Client: The target is a TonB C-terminal domain-containing protein from Tenacibaculum.

Target sequence: MKKTLLIVFALVSVLSYGQENGKNTNEPELREINLNETEKIKDVPFAIIEDVPVFPGCESESNSRDKKMCMNRMMRKHIITHFDVDLVNCLETEMVYNREKDIDEEKCKPVLSRGKKVIYIQFKIDQYGEVVDITVRAPHPRLEDEGRRIAELLPKMIPGKLKGKPVKVGYTLPITFRVR

Starting minibinder: EEEEEEDDDDLIFYDAAMEMFNMIQEAEFVLSPKDSKIFQSTFFYLYEEADDTEESYKLLFETMEKLFEKLKKENQ

Predicted starting complex, target first:
Amino acid sequence: MKKTLLIVFALVSVLSYGQENGKNTNEPELREINLNETEKIKDVPFAIIEDVPVFPGCESESNSRDKKMCMNRMMRKHIITHFDVDLVNCLETEMVYNREKDIDEEKCKPVLSRGKKVIYIQFKIDQYGEVVDITVRAPHPRLEDEGRRIAELLPKMIPGKLKGKPVKVGYTLPITFRVR
Amino acid sequence: EEEEEEDDDDLIFYDAAMEMFNMIQEAEFVLSPKDSKIFQSTFFYLYEEADDTEESYKLLFETMEKLFEKLKKENQ
């Protein structure tokens, strides 16, 4: 039952982008009950969309390229503002007995090798401007959780448009950091 | 208080690096799922190994762009 829905909703086939891959439109099924022109939302990559999503504060930029650059800049600010850099330095802890004080102390346990690391946050900005479909790849589960948290804090945006119609737009947000 | 003001900025940002990651989204749009996964995995590995300089990121982008163009032809 769960598997059958995805195939039917491959509505982006062919027509809108001239892709000639064998994904055919309109497999005849009961499940096409929500088909109409305005409800066929396509995933469009951020890199190729003409009317990009607009981050709050980027509305005054004069063209789509400048709005796109403003978006990247605002994403950078968002990371700087919200990313808990202390988390990187203490991803796991252990209790270590201190004989001199006769107490157990909680100490950070190094768990990542030294060097450059990346948290890869992928999400979509839907037709309403909301951040959805968040997936995160990171070198530690707590950093995956942190990446998801940061994406969930993103504000509602003006949705991207294709030929005047709101569309879902994919975006990839890297957080690159150094482990010492 | 003995805290030294360390300048070790744990976060690394380049506008060009953020633009490079948009290519991965385009690859998902135009390549087969299998080729897109290979492309993405290759890009992530090379990005992690790149020197933290604009020139290194630019070279990576150009290299991956050539790979992407080649894969697009094979998927068309």
């Amino acid at each position: 039952m769960k598997k059958t829905l995805l195939i039917v909703f491959a509505l982006v086939s062919v027509l809108s982008y001239g892709q000639e891959n064998g994904k055919n439109t309109n497999e005849p099924e009961l499940r096409e009950i929500n088909l109409n022109e305005t409800e066929k939302i396509k995933d469009v990559p951020f890199a190729i969309i003409e009317d990009v999503p607009v981050f709050p504060g980027c509305e005054s930029e004069s063209n789509s390229r400048d709005k796109k650059m403003c978006m990247n800049r605002m994403m950078r600010k968002h990371i700087i503002t919200h990313f808990d850099v202390d988390l990187v330095n203490c991803l796991e802890t252990e209790m270590v007995y201190n004989r001199e004080k006769d107490i157990d102390e909680e100490k950070c346990k190094p768990v990542l090798s030294r060097g450059k690391k990346v948290i890869y946050i992928q999400f979509k900005i839907d037709q309403y401007g909301e951040v959805v479909d968040i997936t995160v790849r990171a070198p530690h589960p707590r950093l995956e959780d942190e990446g998801r948290r940061i994406a969930e804090l993103l504000p509602k945006m003006i949705p991207g448009k294709l030929k005047g119609k709101p569309v879902k737009v994919g975006y990839t947000l890297p957080i690159t950091f150094r482990v010492r | 208080e003995e805290e030294e003001e360390e300048d070790d900025d744990d976060l690394i940002f380049y506008d060009a690096a953020m633009e490079m990651f948009n290519m991965i989204q385009e690859a998902e749009f135009v390549l087969s799922p299998k080729d897109s996964k290979i492309f993405q995995s290759t890009f992530f590995y090379l990005y992690e190994e790149a020197d933290d300089t604009e020139e290194s990121y630019k070279l990576l982008f150009e290299t991956m762009e050539k790979l992407f163009e080649k894969l697009k032809k094979e998927n068309q």

Consultant: Every structure and change in binding described here is a computational prediction, with no experimental observation behind it.

Client: What do E19A, F29D and E48D do to the binder?

Consultant: This variant is inferior to the start by the score. Binder E19 forms a salt bridge with target K68, F29 packs on target P45 and I48, and E48 bonds to target Y120 and R137. The changes remove a charge, replace a hydrophobic ring with an acid and shorten another acid. With no reliable pose, their effects cannot be separated.

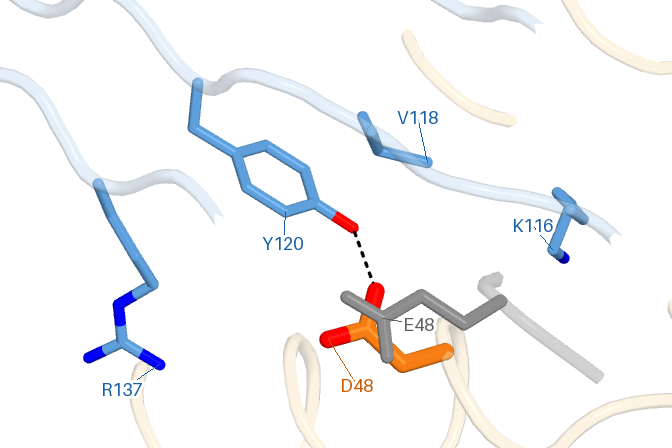
E48D near target Y120 and R137, with the old side chain gray, the new orange and target residues blue. Dashes in these pictures mark polar contacts in a single prediction; the description keeps to bonds found in a majority of the models.

Client: What about N22Q?

Consultant: By the score, it is inferior. N22, in the binder's first helix, rests against target F46. Glutamine extends the same amide by one carbon, but its placement is uncertain and the contacts don't explain the loss.

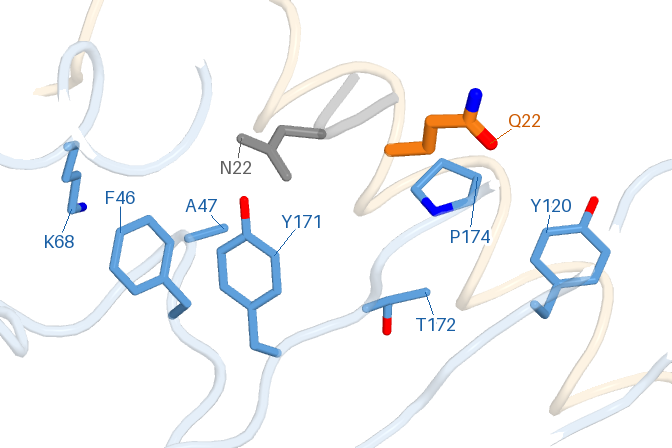
N22Q near target F46, Y171 and T172.

Client: And D8E?

Consultant: It is about level by the score, so the start remains the working design. D8, in the binder's opening loop, has no steady target contact. The pose shifts, and the longer glutamate only grazes target I80.

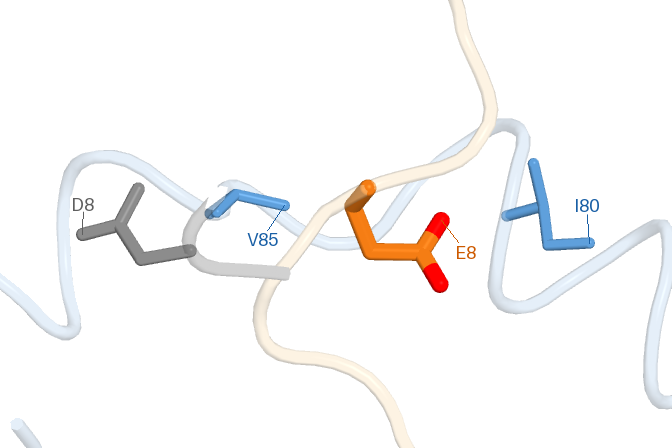
D8E near target I80 and V85, with the old binder overlaid on the new pose.

Client: How does F21L fare?

Consultant: It comes out inferior by the score. From the first helix, F21 packs against target Y120, T172 and P174. Leucine is still hydrophobic but may cover this surface less well than a flat ring, though no dependable pose confirms that.

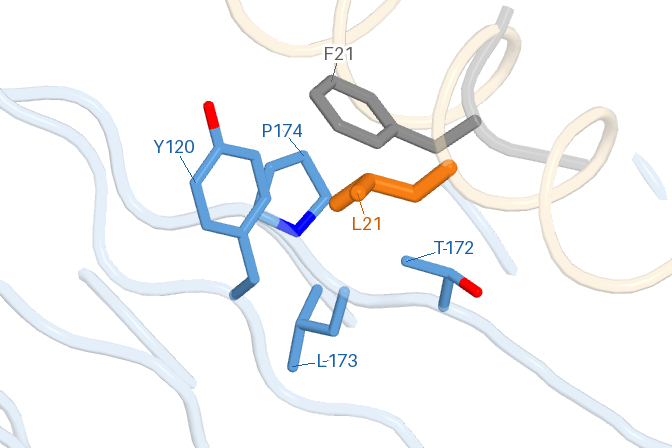
F21L overlaid on the earlier pose, near target Y120, T172 and P174.

Client: What happens with I12M?

Consultant: The variant is inferior by the score, and its pose is unresolved. I12 lies against target K116, T176 and R178 and makes a backbone hydrogen bond with T176. Branched isoleucine favors an extended backbone, which flexible methionine may support less well.

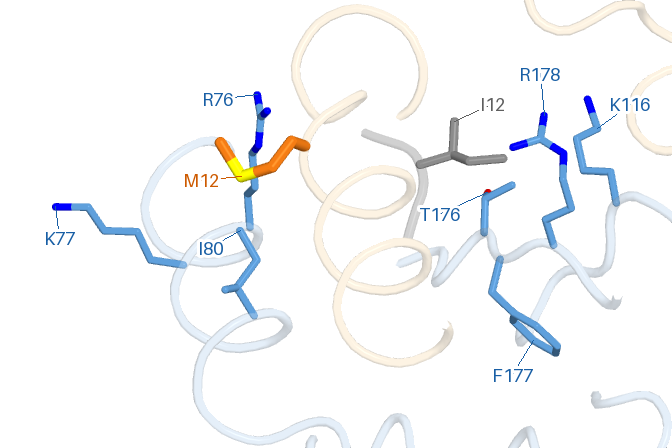
I12M overlaid on the earlier pose, near target K116, T176 and R178.

Client: And E19V, F21Y and D52V together?

Consultant: They are inferior by the score. The valines give up salt bridges, from E19 to target K68 and from D52 to target R178, while tyrosine adds a hydroxyl to the ring lying on target Y120 and P174. No trustworthy pose emerges, and no single change can be blamed.

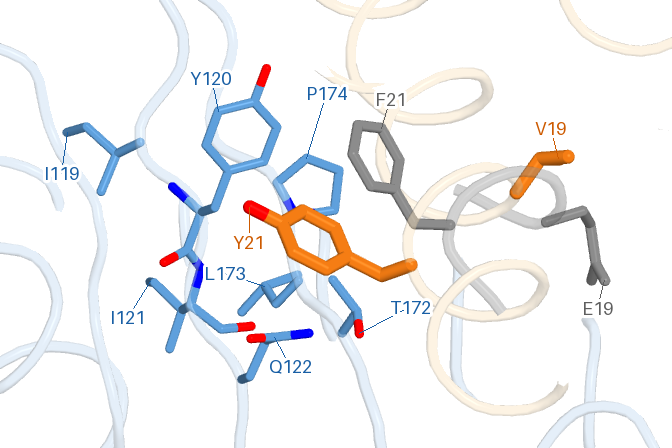
F21Y and E19V overlaid on the earlier pose, with target Y120, T172 and P174.

Client: What does L11K do?

Consultant: The score makes it inferior. L11, in the opening loop, packs on target F83. A charged lysine probably suits that hydrophobic spot poorly, although its position is uncertain.

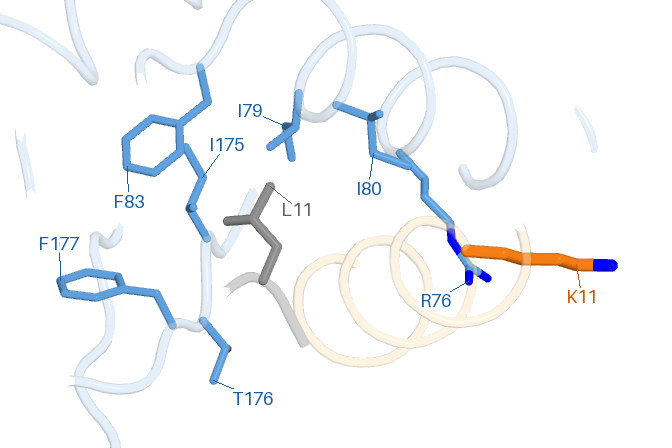
L11K overlaid on the earlier pose, near target I79, I80 and F83.

Client: How about M20A, Y47H and D52P?

Consultant: This variant is superior by the score and becomes the working design. Position 20 has no steady target contact before or after. In the second helix, H47 keeps the backbone hydrogen bond to target K116 and now packs on it, giving up the tyrosine's contacts with target V118 and T176. P52 merely brushes target R178, losing the salt bridge. The pose shifts, and binder E26 trades target P45 for A47. Proline may stiffen its loop, but the contacts don't show which change helps.

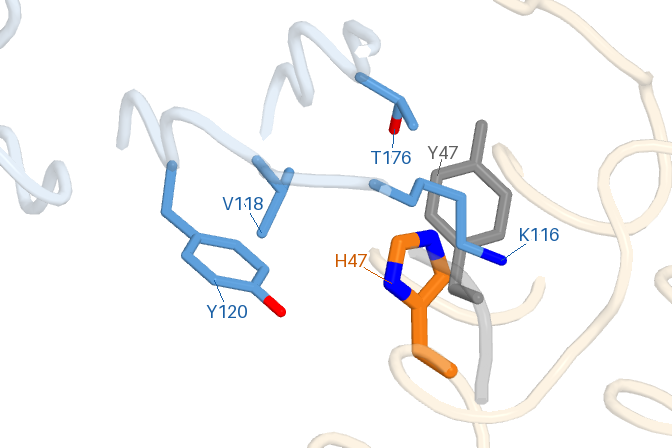
Y47H near target K116, V118 and T176.

Client: What comes of F13D, D15Y and T42Q?

Consultant: By the score, the combination is inferior, with no reliable pose. Binder F13 packs on target R76, I79 and I80, D15 touches target M69, and T42 has no steady partner. Putting an acid against two isoleucines is a plausible cause, but it is not isolated.

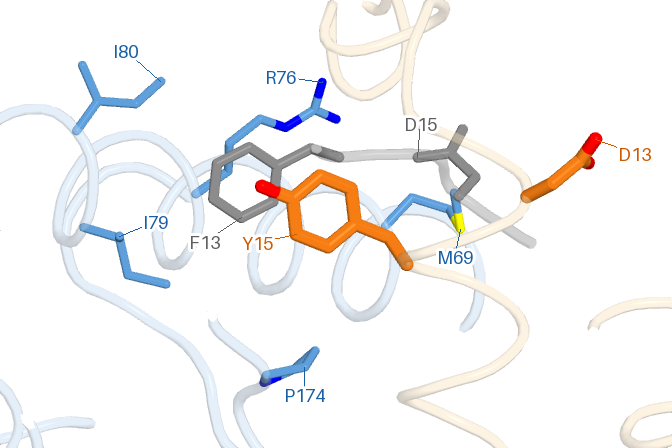
D15Y and F13D overlaid on the earlier pose, near target M69, R76, I79 and I80.

Client: And F29E alone?

Consultant: It is inferior by the score. The phenylalanine packs on target P45 and I48. In the shifted pose, glutamate keeps P45, loses I48 and sits close to the like charge of target D43. Repulsion and lost hydrophobic cover probably outweigh binder E26 regaining target P45.

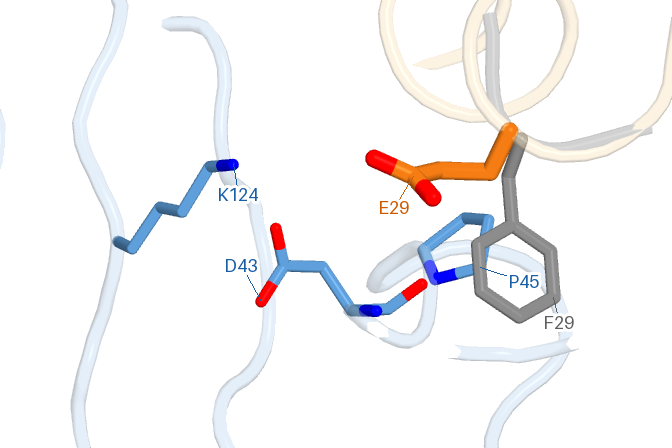
F29E near target D43 and P45, with the old binder overlaid on the new pose.

Client: What about E6Y?

Consultant: That variant is far inferior by the score. It replaces an acid in the opening loop with an aromatic ring and cannot be placed reliably. E6 has no steady target contact in the working design, so contacts don't account for the drop.

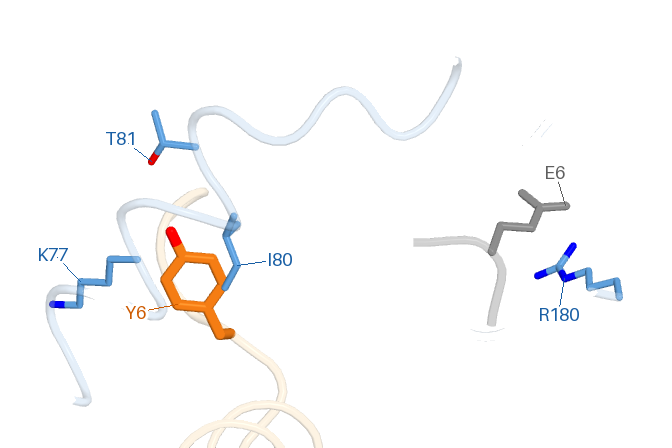
E6Y overlaid on the earlier pose, near target K77, I80 and R180.

Client: How does D10G do?

Consultant: By the score it is far inferior, and the pose is uncertain. D10 only lightly touches target V85, T176, F177 and R178. Glycine removes a charge and may loosen the loop beside that target strand.

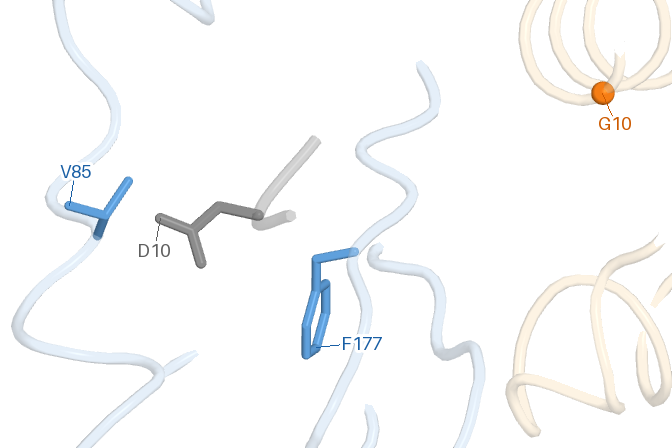
D10G overlaid on the earlier pose, near target V85 and F177.

Client: What does N22Q do in the current working design?

Consultant: Here it is superior by the score and is carried forward. N22 now packs on target T172 and hydrogen-bonds to its backbone. Q22 keeps both contacts, adds a hydrogen bond to target N72 and packs on target Y171, while binder F44 gains target V118. The same change is inferior in the starting design, so the extra reach seems useful only once the pose has shifted.

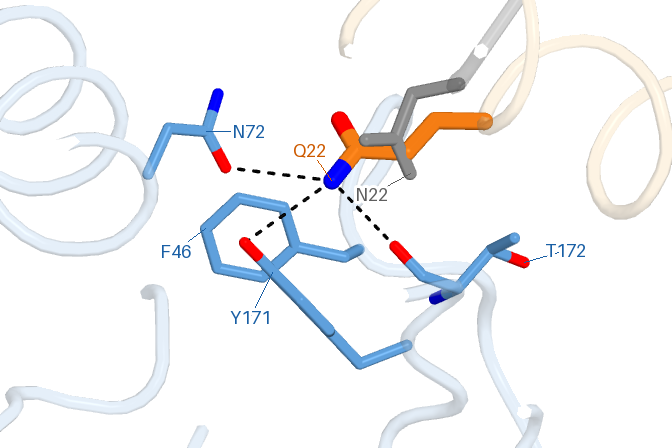
N22Q near target N72, Y171 and T172.

Client: And I12V, F44N and L46M?

Consultant: Together they are far inferior by the score. Valine trims I12, which packs on target K116 and T176. Asparagine replaces the F44 ring lying against target V118 and R137, and L46 has no steady contact. Lost packing may be responsible, but there is no dependable pose and no change is isolated.

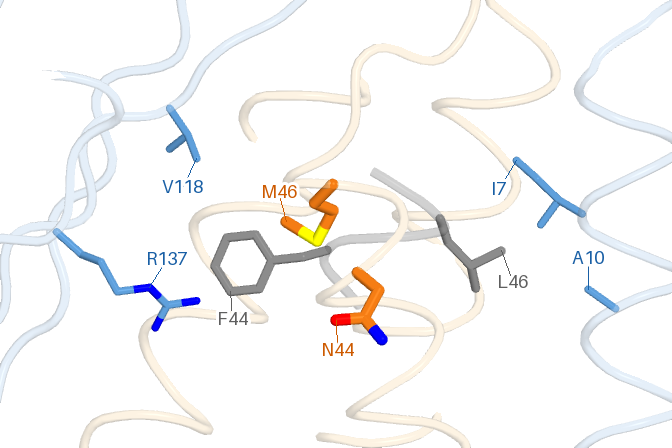
F44N and L46M overlaid on the earlier pose, near target I7, V118 and R137.

Client: What about S32W, L59A and E74N?

Consultant: The result is inferior by the score. None of these binder positions, one in a loop and two in the third helix, holds a steady target contact before or after. The pose shifts and binder E26 picks up target P45, which doesn't explain the decline.

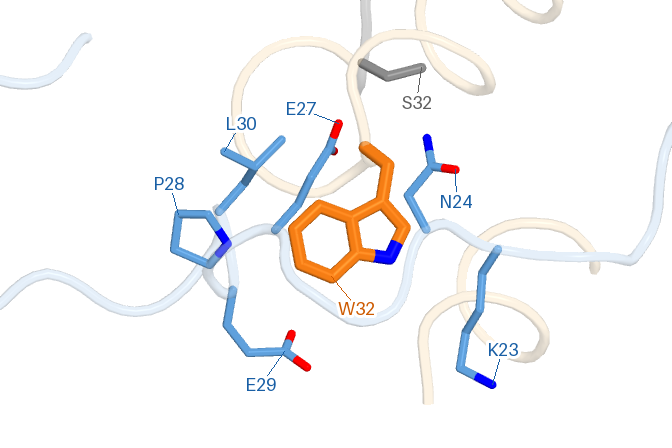
S32W near target E27, P28 and L30.

Client: How do L59D, K66M and E74P fare?

Consultant: They are far inferior by the score, with no credible pose. All three positions lie in the third helix and lack steady target contacts beforehand. Aspartate and proline are poor helix formers, so the binder's own fold may suffer.

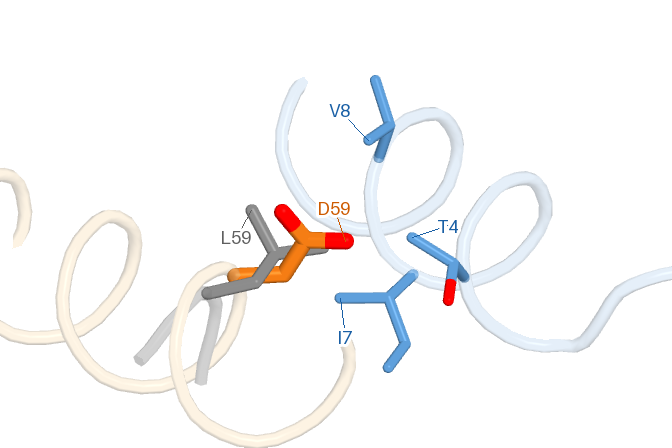
L59D overlaid on the earlier pose, near target T4, I7 and V8.

Client: And Q25P?

Consultant: It is superior by the score and becomes the working design. Q25 packs on target G170 and Y171 and hydrogen-bonds to the Y171 backbone, whereas proline keeps only G170. As the pose shifts, binder M18 gains target L173, E26 gains target P45, and Q40 forms a hydrogen bond with target Q122. Binder L11, F21 and I24 lose contacts with target V85, V118 and Y120, respectively. Proline can bend a helix, so the benefit may come from reseating the binder.

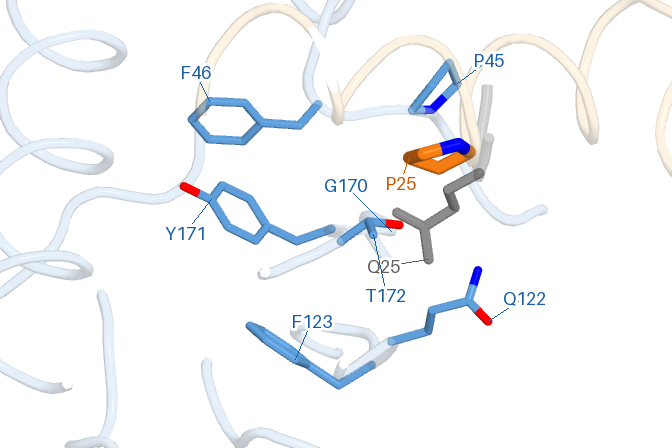
Q25P near target G170, Y171 and T172.

Client: Which design is best overall?

Consultant: The one carrying M20A, N22Q, Q25P, Y47H and D52P. It is far superior to the start by the score, and its interface is predicted with confidence.

Final sequence: EEEEEEDDDDLIFYDAAMEAFQMIPEAEFVLSPKDSKIFQSTFFYLHEEADPTEESYKLLFETMEKLFEKLKKENQ

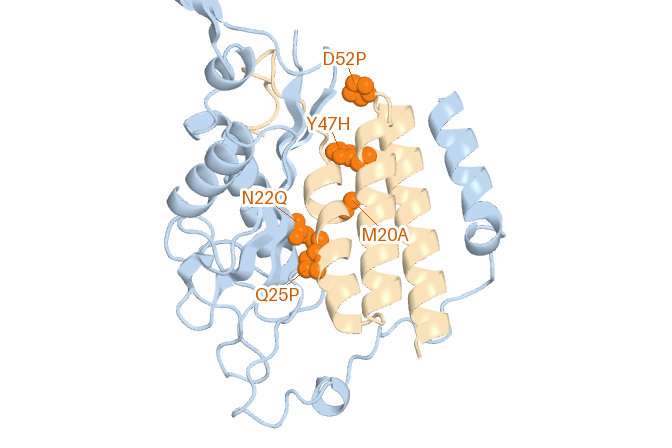
The final complex, with the target pale blue, the binder pale orange and changed side chains as orange spheres.

Client: What does this target want from a binder?

Consultant: The predictions favor an extended loop, with the backbone of binder D10 and I12 bonded to target R178 and T176, and hydrophobic L11 and F13 covering target I79, I80 and F83. Acids at binder positions 6, 10, 15, 19 and 48 meet target arginines in the final model.

In the first helix, they favor phenylalanine at 21 against target Y120 and P174, and at 29 against target P45 and I48. In this pose, glutamine at 22 reaches the target T172 backbone and proline at 25 rests on target G170. From the second helix, F44, H47 and E48 gather around target V118, Y120 and R137.

They disfavor charges at 11 and 29, leucine at 21, methionine at 12, glycine at 10 and tyrosine at 6. Less certainly, they argue against polar replacements for F13 or F44 and against disrupting the third helix.